# Minibinder substitutions against an aldose 1-epimerase family protein

The target was an aldose 1-epimerase family protein from Verrucomicrobiota.

Target sequence: MKFSHCEEQRDDRHLDILIDEENGLRIIVSRLGAELISLARVNEVGAWTGFVYRDNDLSVPSQGWANHATVMGYYLHRLKNGRSLYRGREIKGGNHGFLRSKTWHFVGSTIEGSGASLKYRITPQDFSPTEYPLKVSVDLTYTIDLNKVSVLFEFRNDDPELTAHVAFGLHPGFAATSFETFRLQMPPGCYRRHFSPGDYLSGETRDFDFPGGEMPFPRNELPGSCILEFVDVPLREFCYVDPPSGRWVSVDLTGVPYLTLWSDGGPFLCIEPCWGLTDHHEQRAFEDKEGIHTISPGGELRTSFGMTPQLASCD

Starting binder sequence: MRRRFRRAFRLFLRRLKRQYRKVREAIKKVLRKGSRGTKRIIRGLIEWFFNRVRFYLREFLRRVRR

Structure prediction before any mutation:
Amino acid sequence: MKFSHCEEQRDDRHLDILIDEENGLRIIVSRLGAELISLARVNEVGAWTGFVYRDNDLSVPSQGWANHATVMGYYLHRLKNGRSLYRGREIKGGNHGFLRSKTWHFVGSTIEGSGASLKYRITPQDFSPTEYPLKVSVDLTYTIDLNKVSVLFEFRNDDPELTAHVAFGLHPGFAATSFETFRLQMPPGCYRRHFSPGDYLSGETRDFDFPGGEMPFPRNELPGSCILEFVDVPLREFCYVDPPSGRWVSVDLTGVPYLTLWSDGGPFLCIEPCWGLTDHHEQRAFEDKEGIHTISPGGELRTSFGMTPQLASCD
Amino acid sequence: MRRRFRRAFRLFLRRLKRQYRKVREAIKKVLRKGSRGTKRIIRGLIEWFFNRVRFYLREFLRRVRR
């Protein structure tokens, strides 16, 4: 295996570029938000084909969604009215939490066995008590191993007495030729759909037994999000395909409790692994949010998901 | 022409084998659990596998028709 890591300063962004030279797989991570801004494979003519929305493009679009794969935490999606009470203390923040707005500390790159990784860190010194009032750190590791890119979250609660509460996830948008061309194959099992009119949970849910196949939602529901809970889904491999471009991504959601599907109607689909849910219209205290994850005093929480990009015309 | 066919067919077989192993392991997990709905879930997994076979076969044919 032959890996390379280099850094690039592009405009006001500090980027890390990790390449599996033998297999022709590249990731690019911006230290602002630890965001995966590129997931790419070498095509038949030796050029990079990107798989994320606006792959490797840091320009500001004139319209539509501007991101690539936003890191969300220590809450995900929305807080009602931009605020919440956590143990009686007010916290404030915009969509998707504060992790995406911070420059993460680069811990380092490693090459080990058949894989290579980039590791990033946020500590309590990086945020204010009004963003989050407990001493919780997170490491985010991107690993390339044999055509798979894994994203590992590692939270540590350094508070000696208080249980911490977090919600988090990744917001990757997978590129398509158009809003109409992508397809998503979902595995069989029992799913629970959570309805979120106006971007907050209404409390209405619907369980359905799915035989496997094409996602069972009309495309016009994607701008309002489709939020799914895995009630009993023994194989959690999702297959994203954009036939005109030959882009194919297998998304491994083993161990991930929720999935959000979203698009603004642009040429992409967000397939978001989520450890938690957005706010309810009837807002609860932060520690009582549906789907919130807990970390015992002095404890850790470690979880991940994976992406395997392939080109139909490449071997 | 012969090299392209062999390469495409090898890719097709590799995708089938990978999917078969994943479905087999999922079926084993469902059988160990023994929950209500086991037969429905296993039927769903088998049907999902054949849908993937049809998809991969269509991709194989697209590659070799050129």
């Amino acid at each position: 295996m032959k890996f390379s890591h280099c850094e690039e300063q592009r405009d006001d962004r500090h980027l890390d570029i990790l390449i599996d030279e033998e297999n022709g797989l590249r990731i690019i991570v911006s230290r602002l938000g630890a965001e995966l801004i590129s997931l790419a494979r070498v095509n038949e003519v030796g050029a990079w084909t990107g798989f994320v929305y606006r792959d490797n493009d840091l320009s500001v679009p004139s319209q539509g969604w501007a991101n690539h794969a936003t890191v969300m935490g220590y809450y995900l999606h929305r807080l009602k009215n931009g605020r919440s009470l956590y143990r009686g203390r007010e916290i404030k923040g915009g969509n998707h939490g504060f992790l995406r707005s911070k420059t993460w500390h680069f811990v380092g790159s490693t090459i080990e066995g058949s894989g290579a990784s980039l590791k990033y860190r946020i500590t309590p010194q990086d945020f204010s008590p009004t963003e989050y009032p407990l001493k919780v750190s997170v490491d985010l590791t991107y690993t390339i191993d044999l055509n798979k890119v894994s994203v590992l979250f590692e939270f540590r609660n350094d508070d000696p007495e208080l249980t911490a509460h977090v919600a988090f996830g990744l917001h990757p948008g997978f590129a398509a030729t158009s809003f109409e061309t992508f397809r998503l194959q979902m595995p069989p099992g029992c799913y629970r759909r959570h309805f979120s009119p106006g971007d907050y949970l209404s409390g209405e849910t619907r369980d359905f037994d799915f035989p496997g196949g094409e996602m069972p939602f009309p495309r016009n529901e994607l701008p309002g999000s489709c939020i799914l809970e895995f009630v009993d889904v023994p194989l959690r491999e999702f297959c994203y395909v954009d036939p005109p471009s030959g882009r194919w991504v297998s998304v491994d959601l083993t161990g991930v409790p929720y999935l959000t599907l979203w698009s603004d109607g642009g040429p992409f689909l967000c397939i978001e692994p989520c450890w938690g849910l957005t706010d309810h219209h009837e807002q609860r205290a932060f520690e009582d949010k549906e789907g919130i994850h807990t970390i015992s005093p002095g404890g850790e929480l470690r979880t991940s998901f994976g992406m395997t990009p392939q080109l139909a015309s490449c071997d | 022409m012969r090299r392209r066919f062999r390469r495409a067919f090898r890719l097709f077989l590799r995708r089938l084998k990978r999917q078969y192993r994943k479905v087999r392991e999922a079926i084993k997990k469902v059988l160990r659990k023994g929950s209500r709905g086991t037969k429905r879930i296993i039927r769903g997994l088998i049907e999902w596998f054949f849908n993937r076979v049809r998809f991969y076969l269509r991709e194989f044919l697209r590659r070799v028709r050129r």

All structures and binding effects described here were computed, not measured.

1. The first trial put alanine in place of Arg15, in the binder's first helix. The starting design had no reliable placement on the target, so the arginine had no assignable partner. The variant ranked about the same and was not kept. Its placement was also uncertain, leaving no contacts to interpret.

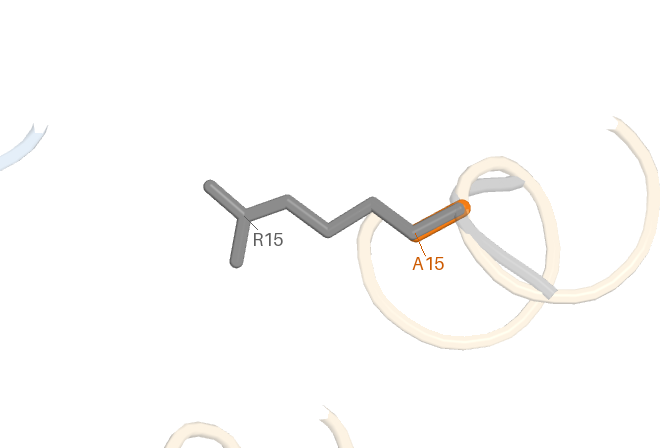
Alanine in place of binder Arg15, with the old side chain gray and the new one orange; target residues, blue in close-ups, are too distant to appear here. The close-ups each come from a single predicted structure, whose polar contacts are dashed; some don't hold up in repeat predictions, and the text doesn't count them.

2. The starting binder next received lysine in place of Arg7 in the first helix, with glutamate in place of Trp48 and valine in place of Arg63 in the second. None of the old residues had dependable contacts. The set was predicted to weaken binding and was dropped. The binder still lacked a trustworthy position, so contacts could not explain the loss.

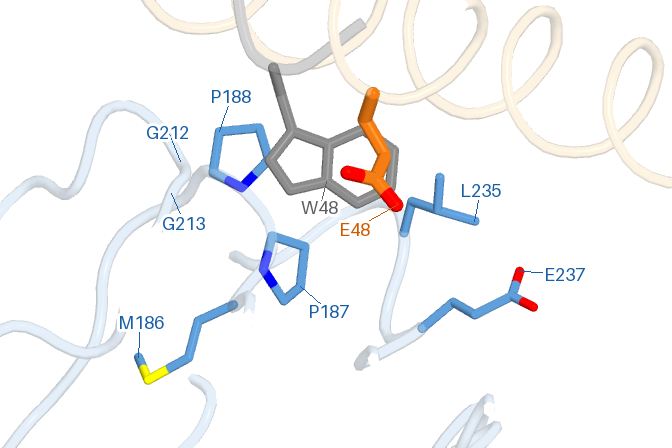
Glutamate in place of binder Trp48, with target residues including Pro187, Pro188, Leu235 and Glu237.

3. Aspartate in place of Arg15 and asparagine in place of Arg18, both in the binder's first helix, came with histidine in place of Arg62 in the second. What these arginines touched was unknown. The variant ranked better and became the working design. It had a defined position, in which His62 lay against target Ser313 and hydrogen-bonded to it, while Asp15 and Asn18 made no consistent contact. Either the histidine contact or the lower charge of a very basic binder may have helped, but the trial did not separate them.

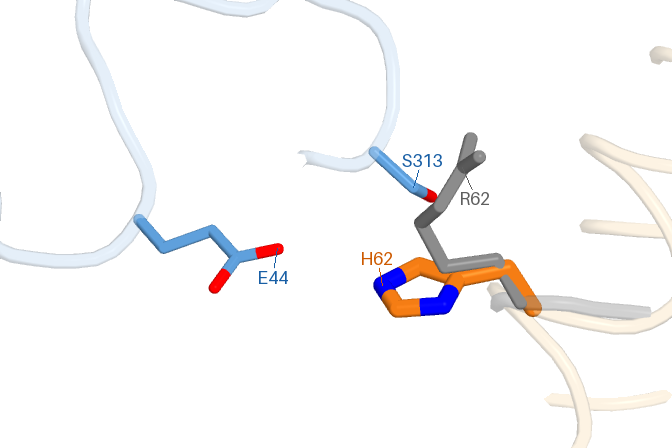
Histidine in place of binder Arg62, with target Glu44 and Ser313.

4. Alanine went in place of Glu59, a residue of the binder's second helix that had rested on target Ala312 and hydrogen-bonded to the backbone of Ser313. The predicted gain was large, and the substitution was carried forward. Ala59 packed against target Gln310. Along the first helix, binder Asp15 and Gln19 gained hydrogen bonds to target Asn147 and Glu237 respectively, and binder Lys22 formed a salt bridge with target Asp252, although binder Trp48 left target Cys239. The small, uncharged side chain probably let both helices settle more favorably against the target's strands.

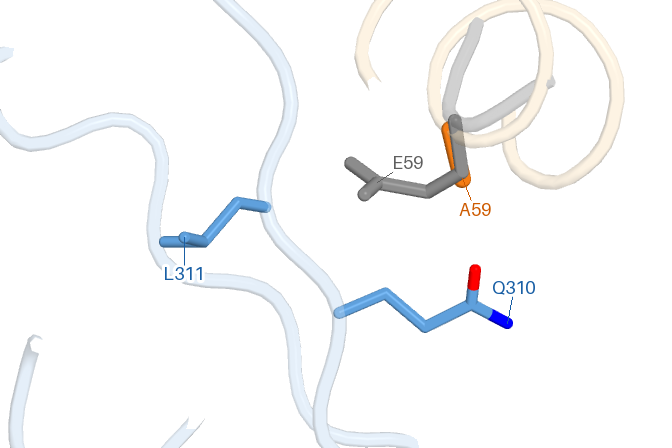
Alanine in place of binder Glu59, with target Gln310 and Leu311.

5. Near the end of the binder's second helix, alanine was tried in place of Arg63, which had hydrogen-bonded to target Asn147 while lying near the positive charge of target Arg41. Predicted binding was essentially unchanged, and the working design kept arginine. Ala63 had no lasting contact with the target. Losing the hydrogen bond may have been offset by relief of the charge repulsion.

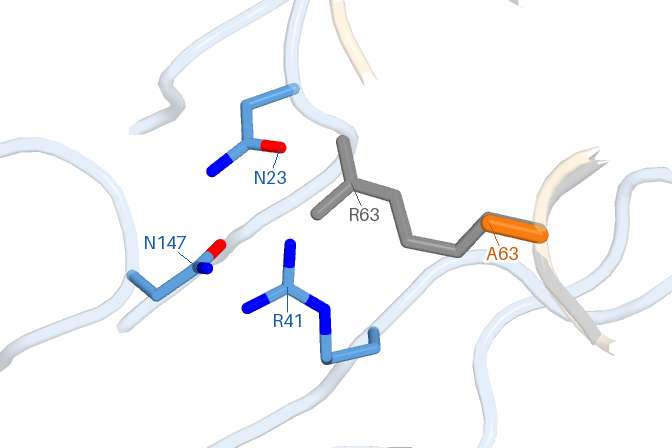
Alanine in place of binder Arg63, with target Asn23, Arg41 and Asn147.

6. This trial gave the binder isoleucine in place of both Ala26 and Arg54, and lysine in place of Arg63. Ala26, in the first helix, had sat against target Pro234 and Leu235; Arg54, in the second, had no regular partner; Arg63 had bonded to target Asn147. The modelled interaction got much weaker, and the set was discarded. Ile26 touched the same loop residues, Ile54 found no partner, and Lys63 hydrogen-bonded to target Asn23 while remaining near Arg41. Binder Arg65 lost its salt bridge to target Asp315. A branched side chain at position 26 may have crowded the loop, though it was never tested alone.

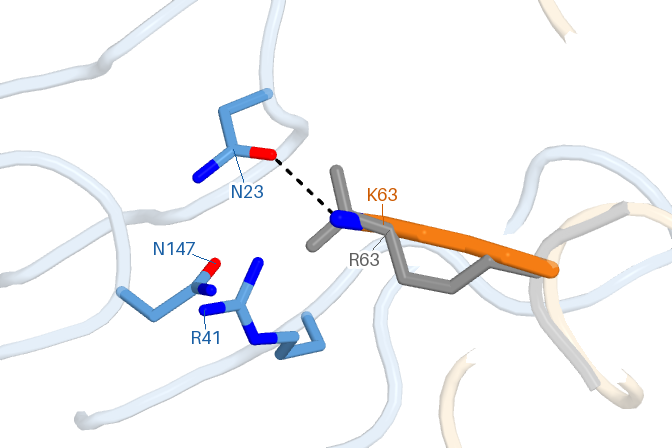
Lysine in place of binder Arg63, with target Asn23, Arg41 and Asn147.

7. Threonine in place of Ser35, in the binder's connecting loop, was combined with histidine in place of Gly37 and alanine in place of Arg63, in the second helix. Ser35 had grazed target Asp232, Gly37 had no persistent contact, and Arg63 had its bond to target Asn147. The variant ranked about level with the working design and was not adopted. His37 packed against and hydrogen-bonded to target Asp209, and binder Arg40 reached target Pro211. Thr35 and Ala63 held no contacts, however, and binder Arg65 lost its salt bridge, so the changes may have cancelled out.

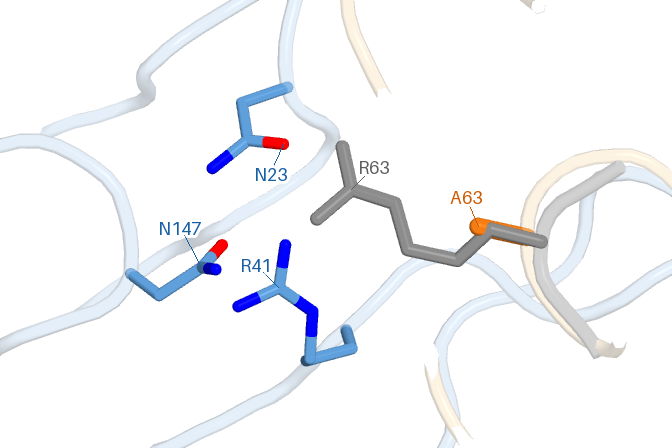
Alanine in place of binder Arg63, shown beside target Asn23, Arg41 and Asn147.

8. The binder took phenylalanine in place of both Leu11 and Arg54, and leucine in place of Lys33. In the first helix, Leu11 had leaned on target Leu146 and Lys33 had formed a salt bridge with target Asp232; Arg54 had no stable partner. A predicted loss followed, leaving the working design unchanged. Phe11 touched target Asn23 as well as Leu146, but neither Leu33 nor Phe54 engaged the target. Removal of the charge pair with Asp232 was a plausible cause, though the other substitutions could have contributed.

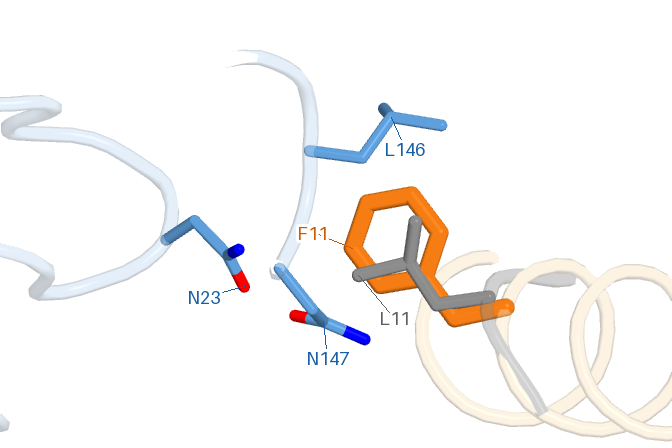
Phenylalanine in place of binder Leu11, with target Asn23, Leu146 and Asn147.

9. Phenylalanine in place of Arg14, proline in place of Asp15 and glutamine in place of Arg63 entered the binder together. Arg14, in the first helix, had lain against target Leu146, and the other two had hydrogen-bonded to target Asn147. The variant ranked worse and was set aside. The binder shifted: Phe14 only brushed Leu146, Pro15 skimmed target Asn147 and Gln310, and Gln63 had no settled partner. Binder Arg10 gained hydrogen bonds, but Leu11, Ala59 and His62 lost packing contacts. Proline may have distorted the helix, and its side chain could not replace the aspartate's hydrogen bond.

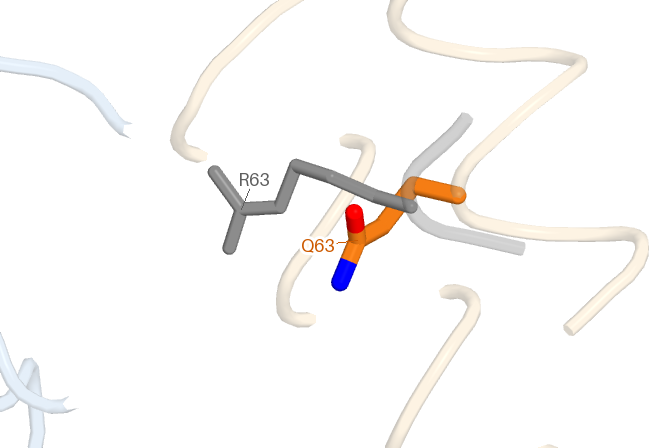
Glutamine in place of binder Arg63, with no target residue near enough to be drawn.

10. Tryptophan was put in place of Phe55, which had packed against target Trp248 from the binder's second helix. This was predicted to strengthen binding and joined the working design. Trp55 retained that contact and also reached target Val241, Ala312 and Cys314. Binder Trp48 gained a hydrogen bond to the backbone of target Glu237, while binder Arg52 lost contact with target Cys239. The larger ring probably helped by covering more of this mostly nonpolar patch.

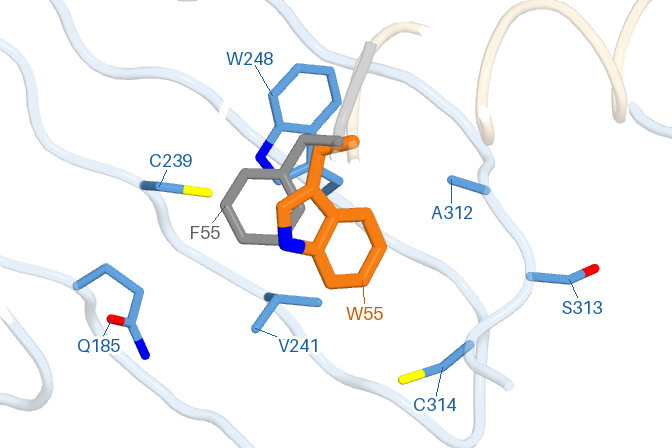
Tryptophan in place of binder Phe55, with target residues including Val241, Trp248, Ala312 and Cys314.

11. At the next binder position, phenylalanine went in place of Tyr56, which also rested on target Trp248. The predicted loss was large, so tyrosine stayed. Phe56 scarcely reached Trp248, and the binder moved. Its Phe12 now met Trp248, while its Arg7, Leu11 and Asp15 lost their respective contacts with target Glu22, Leu146 and Asn147. Only a hydroxyl had been removed, suggesting that this group helped set the binder's position, although no hydrogen bond from it to the target was identified to explain why.

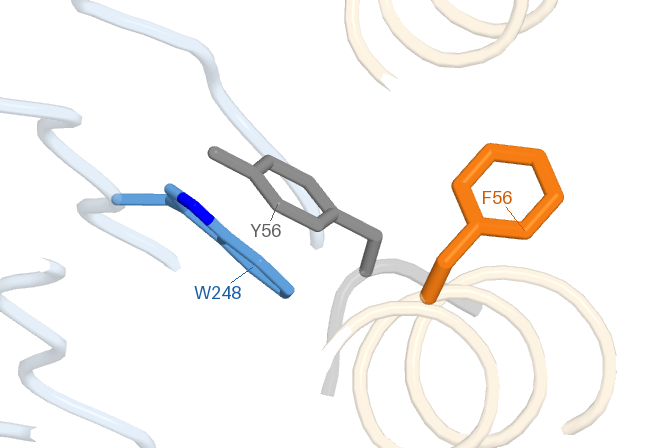
Phenylalanine in place of binder Tyr56, with target Trp248.

12. The binder received tyrosine in place of Lys29, arginine in place of Gly37 and leucine in place of Trp55. Lys29, in the first helix, had just reached target Pro234, Gly37 had no regular partner, and Trp55 had covered the patch around target Trp248. The modelled interaction got stronger, and all three substitutions were kept. Tyr29 packed against target Asp232 and Pro234 and hydrogen-bonded to the former, while Arg37 formed a salt bridge with target Asp209. Leu55 touched only Trp248. The new contacts with acidic residues may have outweighed that reduced coverage; the trial did not show that leucine itself was preferable to tryptophan.

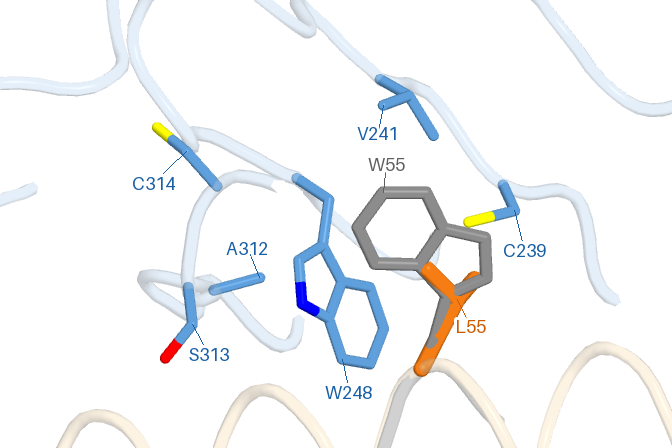
Leucine in place of binder Trp55, with target residues including Val241, Trp248, Ala312 and Cys314.

13. Lysine was tried in place of Arg58, which had formed a salt bridge from the binder's second helix to target Asp315. The ranking hardly moved, and arginine was retained. Lys58 made the same salt bridge, suggesting that either positive side chain suited this position.

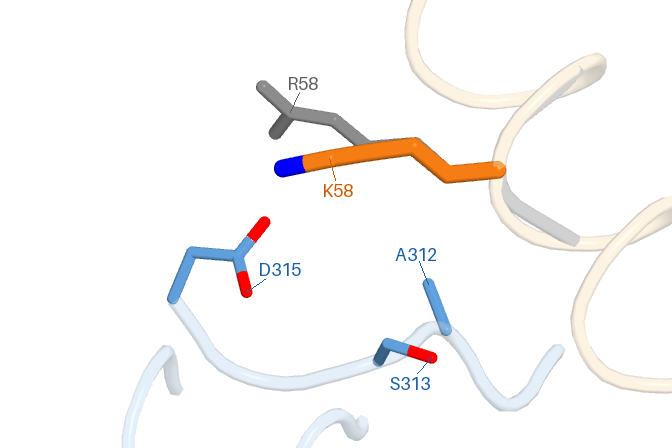
Lysine in place of binder Arg58, with target Ala312, Ser313 and Asp315.

14. This trial placed glutamate in place of binder Arg7, aspartate in place of Arg14 and glycine in place of Arg63. Arg7 had lain against target Glu22, Arg14 against target Leu146, and Arg63 had hydrogen-bonded to target Asn147 and Gln310. The variant ranked far worse and was not kept. Glu7 brought a negative charge near Glu22, Asp14 made only glancing contact with Leu146, and Gly63 had no steady partner. Binder Trp48 also lost its bond to the backbone of target Glu237. Repulsion, reduced packing and glycine's tendency to loosen helices could all have contributed.

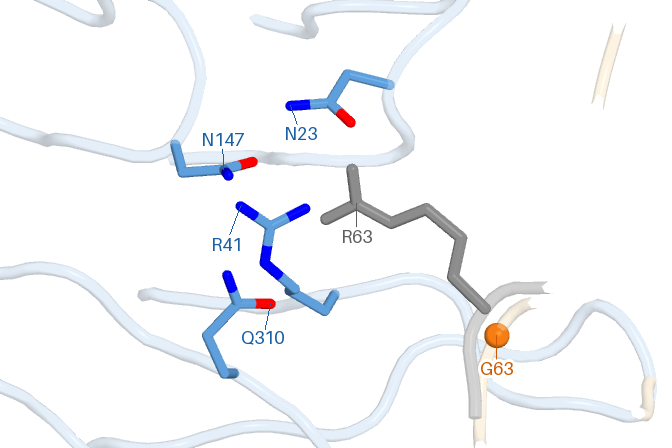
Glycine in place of binder Arg63, with target Asn23, Arg41, Asn147 and Gln310.

The best design overall came from trial 12. It ranked far better than the start, had a confidently predicted interface, and carried the substituted residues Asp15, Asn18, Tyr29, Arg37, Leu55, Ala59 and His62.

Final binder sequence: MRRRFRRAFRLFLRDLKNQYRKVREAIKYVLRKGSRRTKRIIRGLIEWFFNRVRLYLRAFLHRVRR

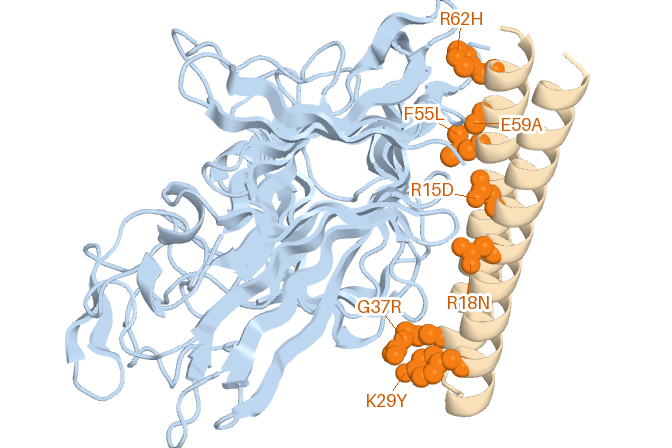
The final complex, with the target pale blue, the binder pale orange and side chains that differ from the start as orange spheres.

Against this target, the predictions favored a small residue at binder position 59, beside target Gln310, and tyrosine at 56, against target Trp248. Position 55 suited a hydrophobic side chain: tryptophan outranked phenylalanine, and leucine was tested only in combination. In the final model, binder Ala26, Val30, Ile41, Leu45 and Trp48 supplied nonpolar packing against the target loops bearing Pro187, Pro188, Pro234 and Leu235, while binder Leu11 and Arg14 covered target Leu146.

Around that packing, the favored design set positive binder residues opposite target acids: Lys22 with Glu237 and Asp252, Lys33 with Asp232, Arg37 and Arg40 with Asp209, Arg52 with Glu237, and Arg58, or equally lysine, with Asp315. Binder Asp15 and Tyr29 added hydrogen bonds to target Asn147 and Asp232, whereas binder Arg63 was dispensable. The predictions most clearly disfavored glutamate at binder position 59 and phenylalanine at 56. Combined substitutions gave less certain grounds for avoiding acidic residues at 7, 14 and 48, proline at 15, added bulk at 26 and loss of the positive charge at 33.